# Side-chain swaps in an antibody against a Rufibacter STAS/SEC14 domain-containing protein

Target sequence: MDPVETESFKVLLNESHQIGILIWKREISLEECQQGLRELFYLLDEHELGKCLIDTNHRGELSSEAEEWEISLLQNDKLTFKAKELHIALLMSEEKYQKMIHDYSLDRVCKYNLPIKINYFTHNEEAMDWLIHEPPVNSK

Starting antibody Fv: VH: QVQLVQSGAEVKKPGASVKVSCKAFGYTVTDEGMHWVRQAPGQGLEWVGWITFADGMTKYAQKFQGRVTMTRDTSISTAYMELSRLRSDDTAVYYCARGEPVNPHPTLNVWGQGTMVTVSS VL: DIQMTQSPSSVSASVGDRVTIACRASQDIAKQLNWYQQRPGKAPQLLIYAADHLESGVPSRFSGSGSGTDFTLTINSLQPEDFATYYCQQGTLYSSTFGGGTKLEIK

Backbone model:
Amino acid sequence: MDPVETESFKVLLNESHQIGILIWKREISLEECQQGLRELFYLLDEHELGKCLIDTNHRGELSSEAEEWEISLLQNDKLTFKAKELHIALLMSEEKYQKMIHDYSLDRVCKYNLPIKINYFTHNEEAMDWLIHEPPVNSK
Amino acid sequence: QVQLVQSGAEVKKPGASVKVSCKAFGYTVTDEGMHWVRQAPGQGLEWVGWITFADGMTKYAQKFQGRVTMTRDTSISTAYMELSRLRSDDTAVYYCARGEPVNPHPTLNVWGQGTMVTVSS
Amino acid sequence: DIQMTQSPSSVSASVGDRVTIACRASQDIAKQLNWYQQRPGKAPQLLIYAADHLESGVPSRFSGSGSGTDFTLTINSLQPEDFATYYCQQGTLYSSTFGGGTKLEIK
Repeated sequence: MDPVETESFKVLLNESHQIGILIWKREISLEECQQGLRELFYLLDEHELGKCLIDTNHRGELSSEAEEWEISLLQNDKLTFKAKELHIALLMSEEKYQKMIHDYSLDRVCKYNLPIKINYFTHNEEAMDWLIHEPPVNSK
Repeated sequence: QVQLVQSGAEVKKPGASVKVSCKAFGYTVTDEGMHWVRQAPGQGLEWVGWITFADGMTKYAQKFQGRVTMTRDTSISTAYMELSRLRSDDTAVYYCARGEPVNPHPTLNVWGQGTMVTVSS
Repeated sequence: DIQMTQSPSSVSASVGDRVTIACRASQDIAKQLNWYQQRPGKAPQLLIYAADHLESGVPSRFSGSGSGTDFTLTINSLQPEDFATYYCQQGTLYSSTFGGGTKLEIK
């Protein structure tokens, strides 16, 4: 599959495991954040994928505008995919992970009703292992 | 309250251009996709294309490639559709409609009132 | 591009009747189909998204069903205000296709 790559992100398909991958290559604006997620979600839907990894190691901190936009995206009940459930592995630095945990205990993590499961990882191998071994979206 | 208000009716001659505006009220437009849909008299709905407010990315239906241009001005929350080299069969009501730009299957959940464009000699 | 075929093109019914409108996609679109109502002289309004989810404020007498290529919109206990034309629609971020419409006339 042909990857989509810009100066700020790369979107590609891991064909052996059927996992969509978004890699943030540097700090991003709101515009670039929207652009990259649009391409990832299109890839997931075009290939009927229920699994993706988002690598945020080089992204840095989002502006408050981009953070608020991401929260609003997860709260959009009309956001749909052909897959019944989407599993998202977020790969981040240990430092960012610890900040996220602190902010969550301060009630800053959003709640959503979409059929999306998000897990957080600091090691690529653990993120991929979770995606590979999690049951398929249509499995009950 | 989310609302889209379009510019008024236009009468044009064949070969001219028309530019229709669509102004958004009651929300921030940074996370919007604006679709344009037309309806010829007595006919069904026909998708023309869309534009994102954030980065101005556009997609047009193949039928309109080379004749339509969509733009936006985020400072006044307004999207525009310009159709050039008008023909009599471009006579239609042109609607703008809001859809989520990152949703792979957008819904058109807010519509403008429509702008009648009449092309006659 | 995906083609959307609606049937019938028009239907006449009485208040209180049950009406069913069909939409067929030229290829499998899972549940990614929306329904719109357009009253005379008005802009369309979203009724149903994702094949079977009612939009906020839509009366429960409206329902949608289907998956894959064959979809239906059902109106139970038809009311005078349901006089309108109904459109199915399939779309992605990069393209959108409407069905030809079904005009519902109340006797």

The site on this STAS/SEC14 domain-containing protein spanned helices and an adjoining loop. In CDR-H3, H:Val102 rested against target Leu37, Arg38, Phe41, Trp69 and Leu73, while H:Pro104 met Phe41, Asp45 and Phe81. Salt bridges joined H:Asp55 to Arg38 and L:Glu55 to Lys78.

H: and L: mark the antibody's heavy and light chains, each numbered sequentially, and residues without a prefix belong to the target. Each trial was made from and compared with the template, the best design so far. All structures and outcomes were computed, not measured, and real binding may differ.

## Trial 1: H:T52N and L:Y49F

The H:T52N, L:Y49F variant showed greatly reduced predicted binding. In the template, H:Thr52 grazed Arg38 and the framework residue L:Tyr49 lay against Lys78. Phenylalanine kept the ring but lacked the hydroxyl, while asparagine added an amide. The variant had no reliable pose to show which mattered, and it was dropped.

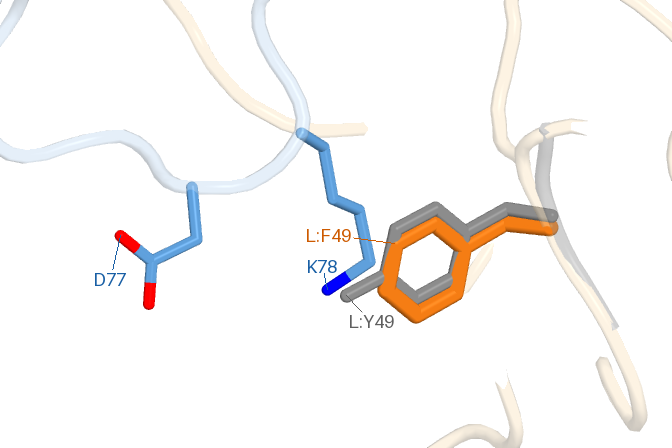
L:Y49F overlaid on the template's pose by Asp77 and Lys78, with the old side chain gray, the new one orange and target residues blue. In every panel, a dashed line is a polar contact in that particular model; a bond that most other predictions lack is treated as absent in the text.

## Trial 2: H:D31N, H:D55N and H:H105V

All told, the H:D31N, H:D55N, H:H105V variant was predicted to bind far more weakly, and it was set aside. H:Asp31 had only brushed Gln34, but H:Asp55 had paired with Arg38 and H:His105 had hydrogen-bonded to Asp45. The new pose was uncertain, though losing the charge and the polar ring behind those bonds was a plausible cost.

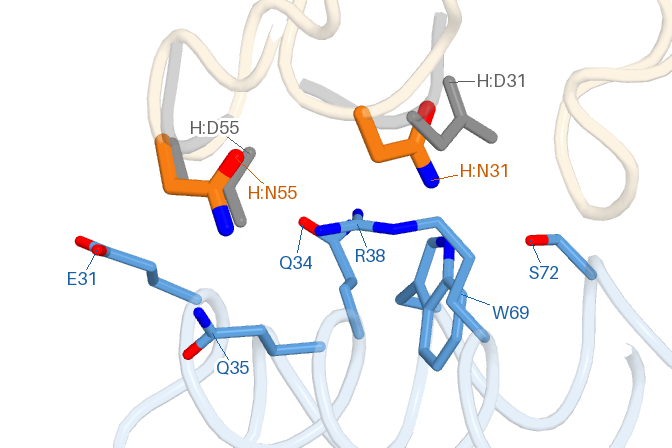
H:D31N and H:D55N overlaid on the template's pose near Gln34, Gln35, Arg38 and Trp69.

## Trial 3: H:P104L and L:S95P

For modelled binding, H:P104L with L:S95P was highly detrimental. H:Pro104 had fitted against Phe41, Asp45 and Phe81, whereas L:Ser95 in CDR-L3 had no stable target contact. Proline restricts the backbone, so either swap could have reshaped its loop. No dependable pose emerged, and the template stayed.

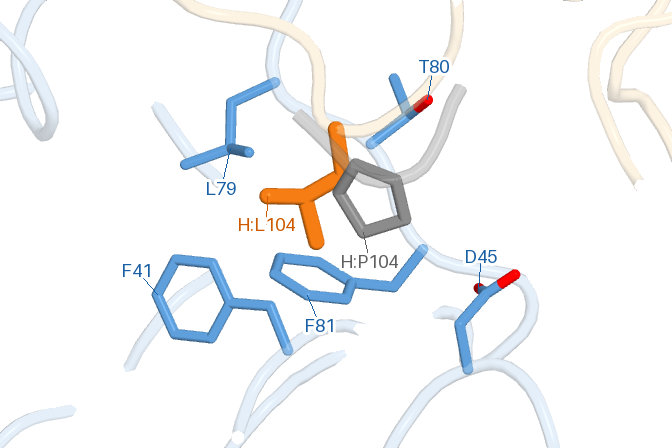
H:P104L overlaid on the template's pose beside Phe41, Asp45 and Phe81.

## Trial 4: H:E32Y and L:H53R

With H:E32Y and L:H53R, the predicted interaction benefited greatly. Neither position, in CDR-H1 and CDR-L2 respectively, touched the target steadily before or after. Elsewhere, H:Met57 settled against Arg38, H:Glu100 met the like-charged Asp77, and H:Val102 left Leu37. These mixed shifts did not explain the gain. Both swaps entered the template.

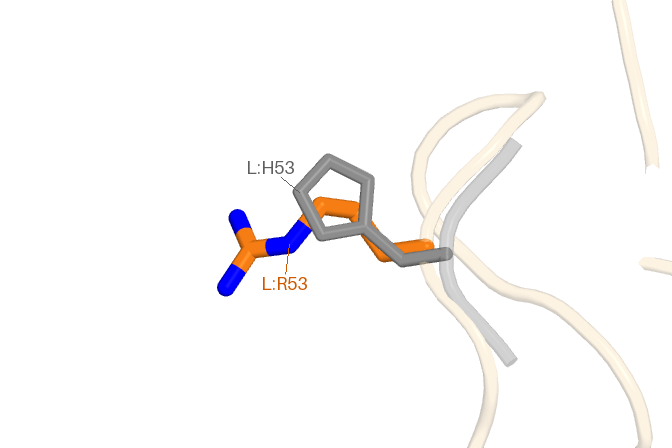
L:H53R, with no target residue near enough to draw.

## Trial 5: H:T107S, L:Y49M and L:Y94E

Checked in silico, H:T107S with L:Y49M and L:Y94E looked like a major downgrade. L:Met49 still lay against Lys78, but H:Ser107, a methyl group smaller than threonine, hardly reached it. L:Glu94 only skimmed Tyr42, where the tyrosine had rested, and H:Pro104 lost Phe81. Thinner nonpolar contact may have been responsible, and none of the swaps was kept.

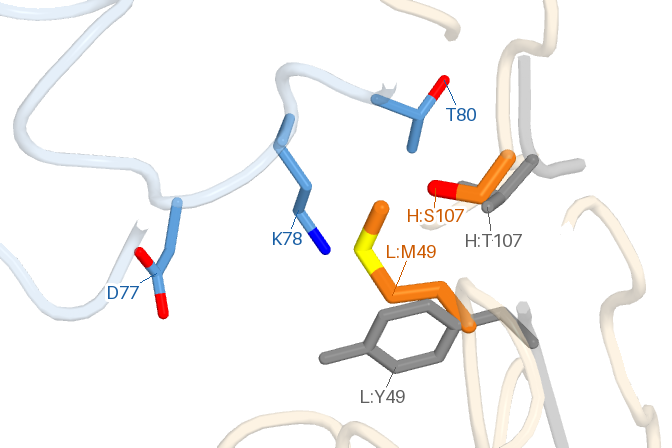
L:Y49M and H:T107S beside Asp77, Lys78 and Thr80.

## Trial 6: H:M57Y, H:P101E and H:T107I

Together, H:M57Y, H:P101E and H:T107I were expected to lower affinity sharply. H:Met57 had contacted Arg38, and H:Thr107 had contacted Lys78. H:Pro101 had leaned on Gln34 while its backbone hydrogen-bonded to Arg38. A flexible, charged glutamate might have disturbed that arrangement, but the pose was too uncertain to tell. The template stood.

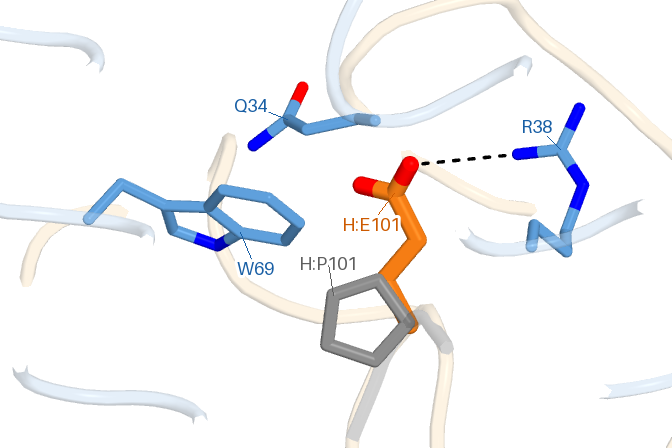
H:P101E with Gln34, Arg38 and Trp69.

## Trial 7: H:D55P and L:A30L

The H:D55P, L:A30L variant showed much weaker computed binding and was discarded. In the template's CDR-H2, H:Asp55 touched Glu31, hydrogen-bonded to Gln35 and formed its salt bridge with Arg38. Proline's side chain could supply neither bond, and leucine added bulk where L:Ala30 had met Lys82. Without a trustworthy pose, both remained possible causes.

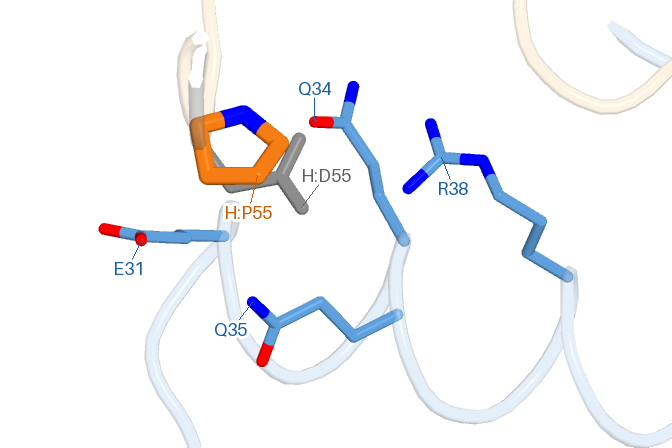
H:D55P with Glu31, Gln34, Gln35 and Arg38.

## Trial 8: H:M57Y

Overall, the H:M57Y variant bound far more weakly in the prediction. Tyrosine lay against Arg38 as methionine had. New contacts appeared, including a hydrogen bond from H:Glu100 to Asn76, while H:Glu100 left Asp77 and H:Pro104 lost Phe81. The local contact did not explain the drop, which may have reflected a shift of CDR-H3 in this template. Methionine stayed.

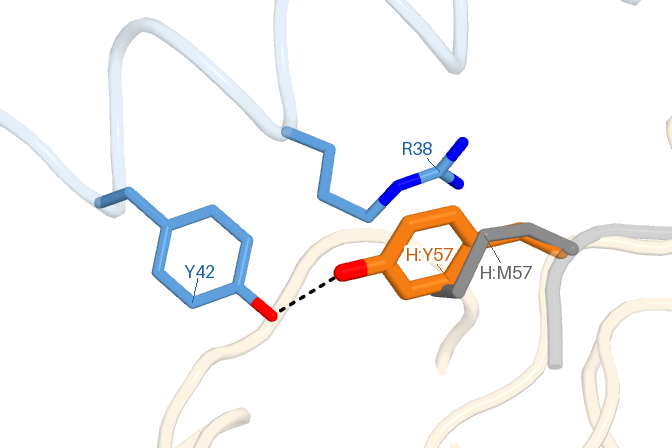
H:M57Y beside Arg38 and Tyr42.

## Trial 9: H:V102Y

For predicted binding, H:V102Y was severely detrimental. Valine had nestled among Gln34, Arg38, Phe41, Trp69 and Leu73, and the tyrosine variant could not be placed with confidence. This largely hydrophobic pocket probably had room for a small branched side chain but not a long ring with a polar tip. Valine was retained.

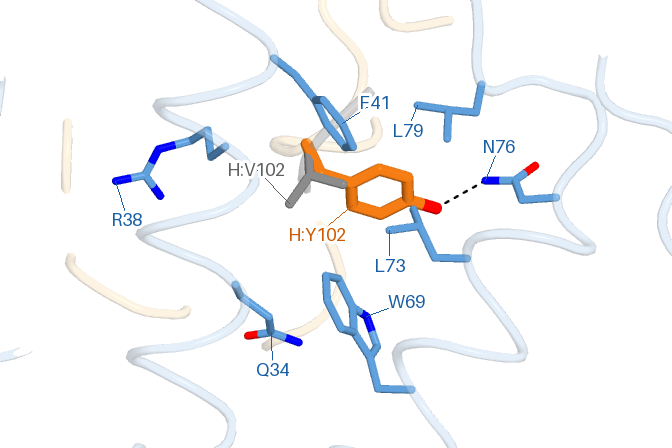
H:V102Y among Gln34, Arg38, Phe41, Trp69 and Leu73.

## Trial 10: H:P104L and L:Y94I

With H:P104L and L:Y94I, the modelled interaction suffered badly. H:Leu104 kept Phe41 and Asp45 but touched Tyr42 instead of Phe81, and neighbouring H:Asn103 lost its hydrogen bond to the Thr80 backbone. L:Ile94 still met Tyr42. A looser hold on Thr80 and Phe81 may have outweighed new hydrogen bonds to Asn76 and Asp77. Neither swap was kept.

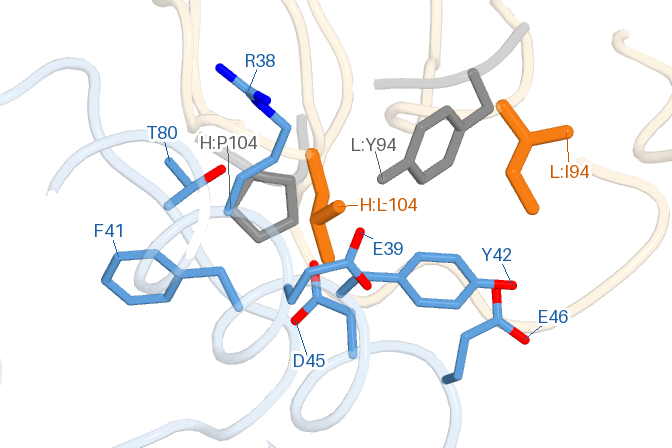
H:P104L and L:Y94I near Phe41, Tyr42, Asp45 and Thr80.

## Trial 11: L:E55Y and L:L93Q

In silico, L:E55Y with L:L93Q looked like a steep downgrade. Tyrosine removed the charge that had paired with Lys78, and glutamine put a polar amide where leucine had rested on Arg38. Either could have hurt, but the model gave no clear placement. The template was unchanged.

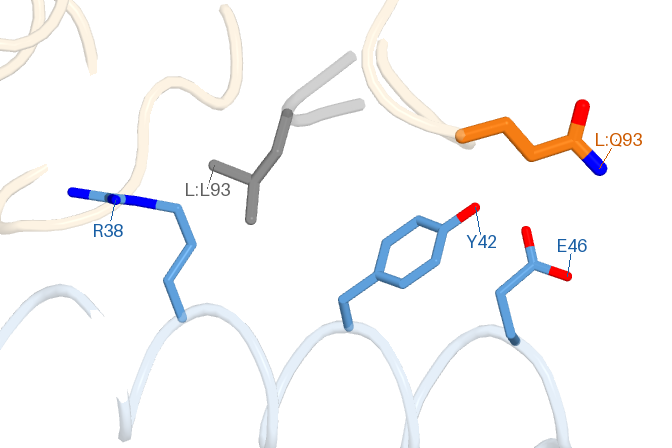
L:L93Q overlaid on the template's pose near Arg38, Tyr42 and Glu46.

## Trial 12: H:P101L, H:V102I and L:Y94S

The combination of H:P101L, H:V102I and L:Y94S was expected to cut affinity substantially and was not adopted. It replaced the rigid proline beside Gln34, enlarged the residue between Phe41 and Trp69, and removed the ring that met Tyr42. Crowding and lost contact were both plausible, though the pose remained unresolved.

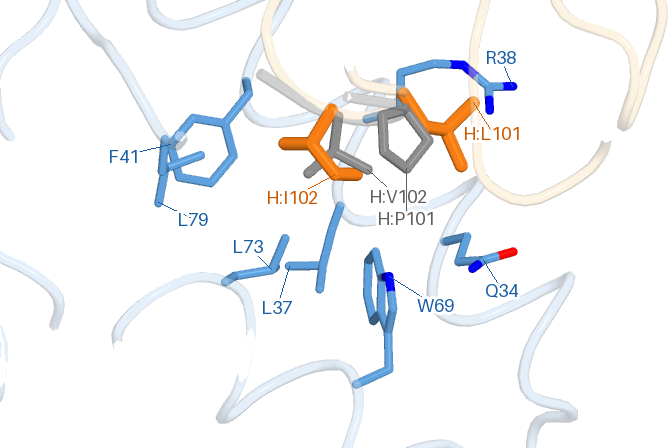
H:V102I and H:P101L among Gln34, Leu37, Arg38, Phe41 and Trp69.

## Trial 13: H:D31N, H:M57Y and H:N109D

The H:D31N, H:M57Y, H:N109D variant showed improved predicted binding and became the template. Each position kept its partner: H:Asn31 lay on Trp69, H:Tyr57 lay on Arg38, and H:Asp109 grazed Lys78. H:Pro101 gained Trp69, H:Val102 regained Leu37, and H:Glu100 traded Asp77 for a hydrogen bond to Asn76.

That trade had also occurred with H:M57Y alone, which fared poorly, so it could not explain the gain by itself. This time H:Pro104 kept Phe81. A neutral amide may have suited Trp69, or an acid the nearby Lys78, but neither swap was tested alone.

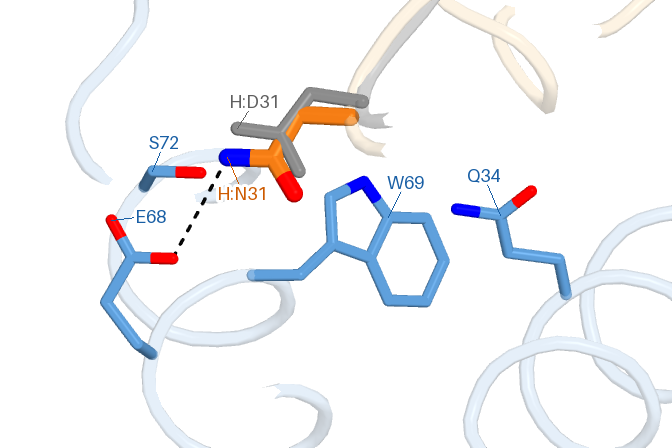
H:D31N with Gln34, Glu68, Trp69 and Ser72.

## Trial 14: L:T92D

All told, the L:T92D variant was predicted to bind more strongly. Threonine at this CDR-L3 position had made no lasting contact, whereas aspartate formed a salt bridge with Lys82. Nearby, L:Gln32 settled against Thr80, L:Leu93 reached Tyr42, and L:Tyr94 hydrogen-bonded to the Arg38 backbone. These gains apparently outweighed the new acid's closeness to Asp45, and the swap was carried forward.

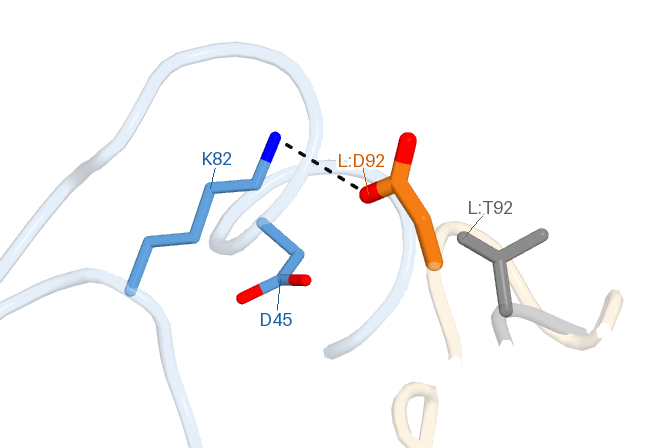
L:T92D with Asp45 and Lys82.

## Trial 15: H:D55Y and H:H105L

For computed binding, H:D55Y with H:H105L was detrimental. H:Tyr55 lay along Glu31, Gln34 and Gln35 but lacked aspartate's bonds to Gln35 and Arg38. H:Leu105 scarcely reached Thr80, where histidine had rested. The L:Asp92 salt bridge and a hydrogen bond from L:Arg53 to the Asn113 backbone also disappeared. Surface contact seemed a poor substitute for these polar pairings, and the template stayed.

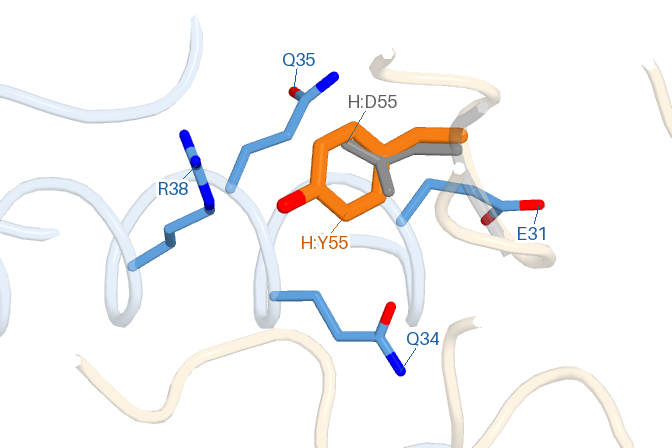
H:D55Y beside Glu31, Gln34, Gln35 and Arg38.

## Trial 16: H:Y32R and H:D55S

With H:Y32R and H:D55S, the predicted interaction suffered greatly. H:Tyr32 had brushed Ser72 and Asn76, and arginine brushed only Asn76. H:Ser55 kept Glu31 but lost Gln35 and Arg38, while CDR-H3 gave up contacts with Leu37, Leu73 and Thr80. The missing salt bridge was a likely contributor, although the swaps were not separated. Both were dropped.

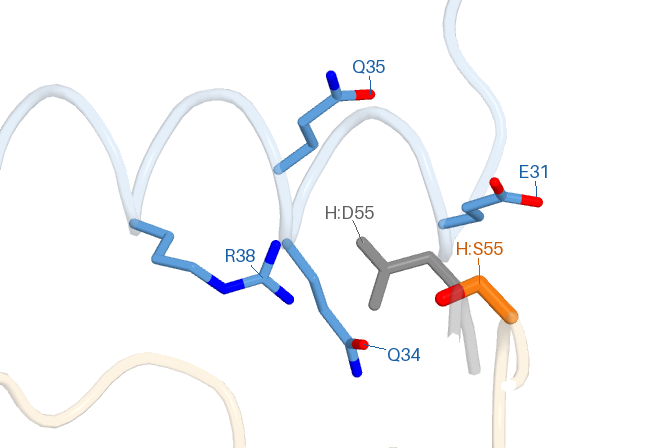
H:D55S beside Glu31, Gln34, Gln35 and Arg38.

## The resulting design

The best design came from trial 14 and carried H:D31N, H:E32Y, H:M57Y, H:N109D, L:H53R and L:T92D. Its predicted binding was far better than that of the starting antibody.

Final sequence: VH: QVQLVQSGAEVKKPGASVKVSCKAFGYTVTNYGMHWVRQAPGQGLEWVGWITFADGYTKYAQKFQGRVTMTRDTSISTAYMELSRLRSDDTAVYYCARGEPVNPHPTLDVWGQGTMVTVSS VL: DIQMTQSPSSVSASVGDRVTIACRASQDIAKQLNWYQQRPGKAPQLLIYAADRLESGVPSRFSGSGSGTDFTLTINSLQPEDFATYYCQQGDLYSSTFGGGTKLEIK

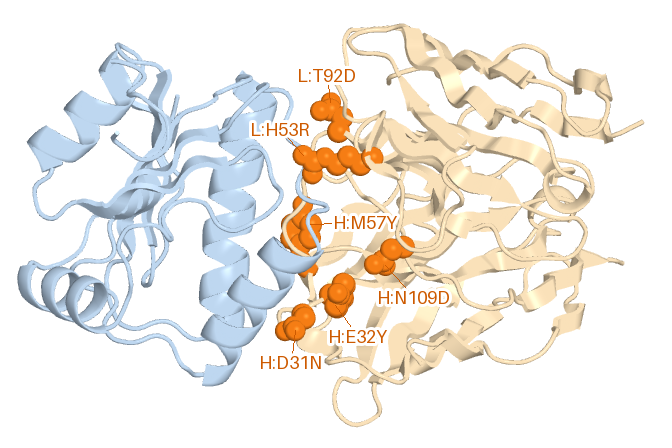
The final complex, with the target pale blue, the antibody pale orange and side chains that differ from the start as orange spheres.

## What this target wants from a binder

The predictions favored compact nonpolar residues in CDR-H3: H:Pro101 against Gln34 and Trp69, H:Val102 among Leu37, Phe41, Trp69 and Leu73, and H:Pro104 against Phe41 and Phe81. Between them, the amide of H:Asn103 held the backbone of the target's loop.

Around that core, they favored acids facing the target's basic residues, with H:Asp55 at Arg38, L:Glu55 at Lys78 and L:Asp92 at Lys82, although only the last was tested alone. The best design also kept aromatic rings at L:Tyr49 and L:Tyr94, against Lys78 and Tyr42 respectively. H:Tyr32 and L:Arg53 helped as a pair for unclear reasons, and H:Tyr57 was accepted only alongside H:Asn31 and H:Asp109.

The predictions disfavored a bulky ring in place of H:Val102. They also went against every combination that removed the H:Asp55 charge, replaced H:Pro101 or H:Pro104, or took away the L:Tyr94 ring.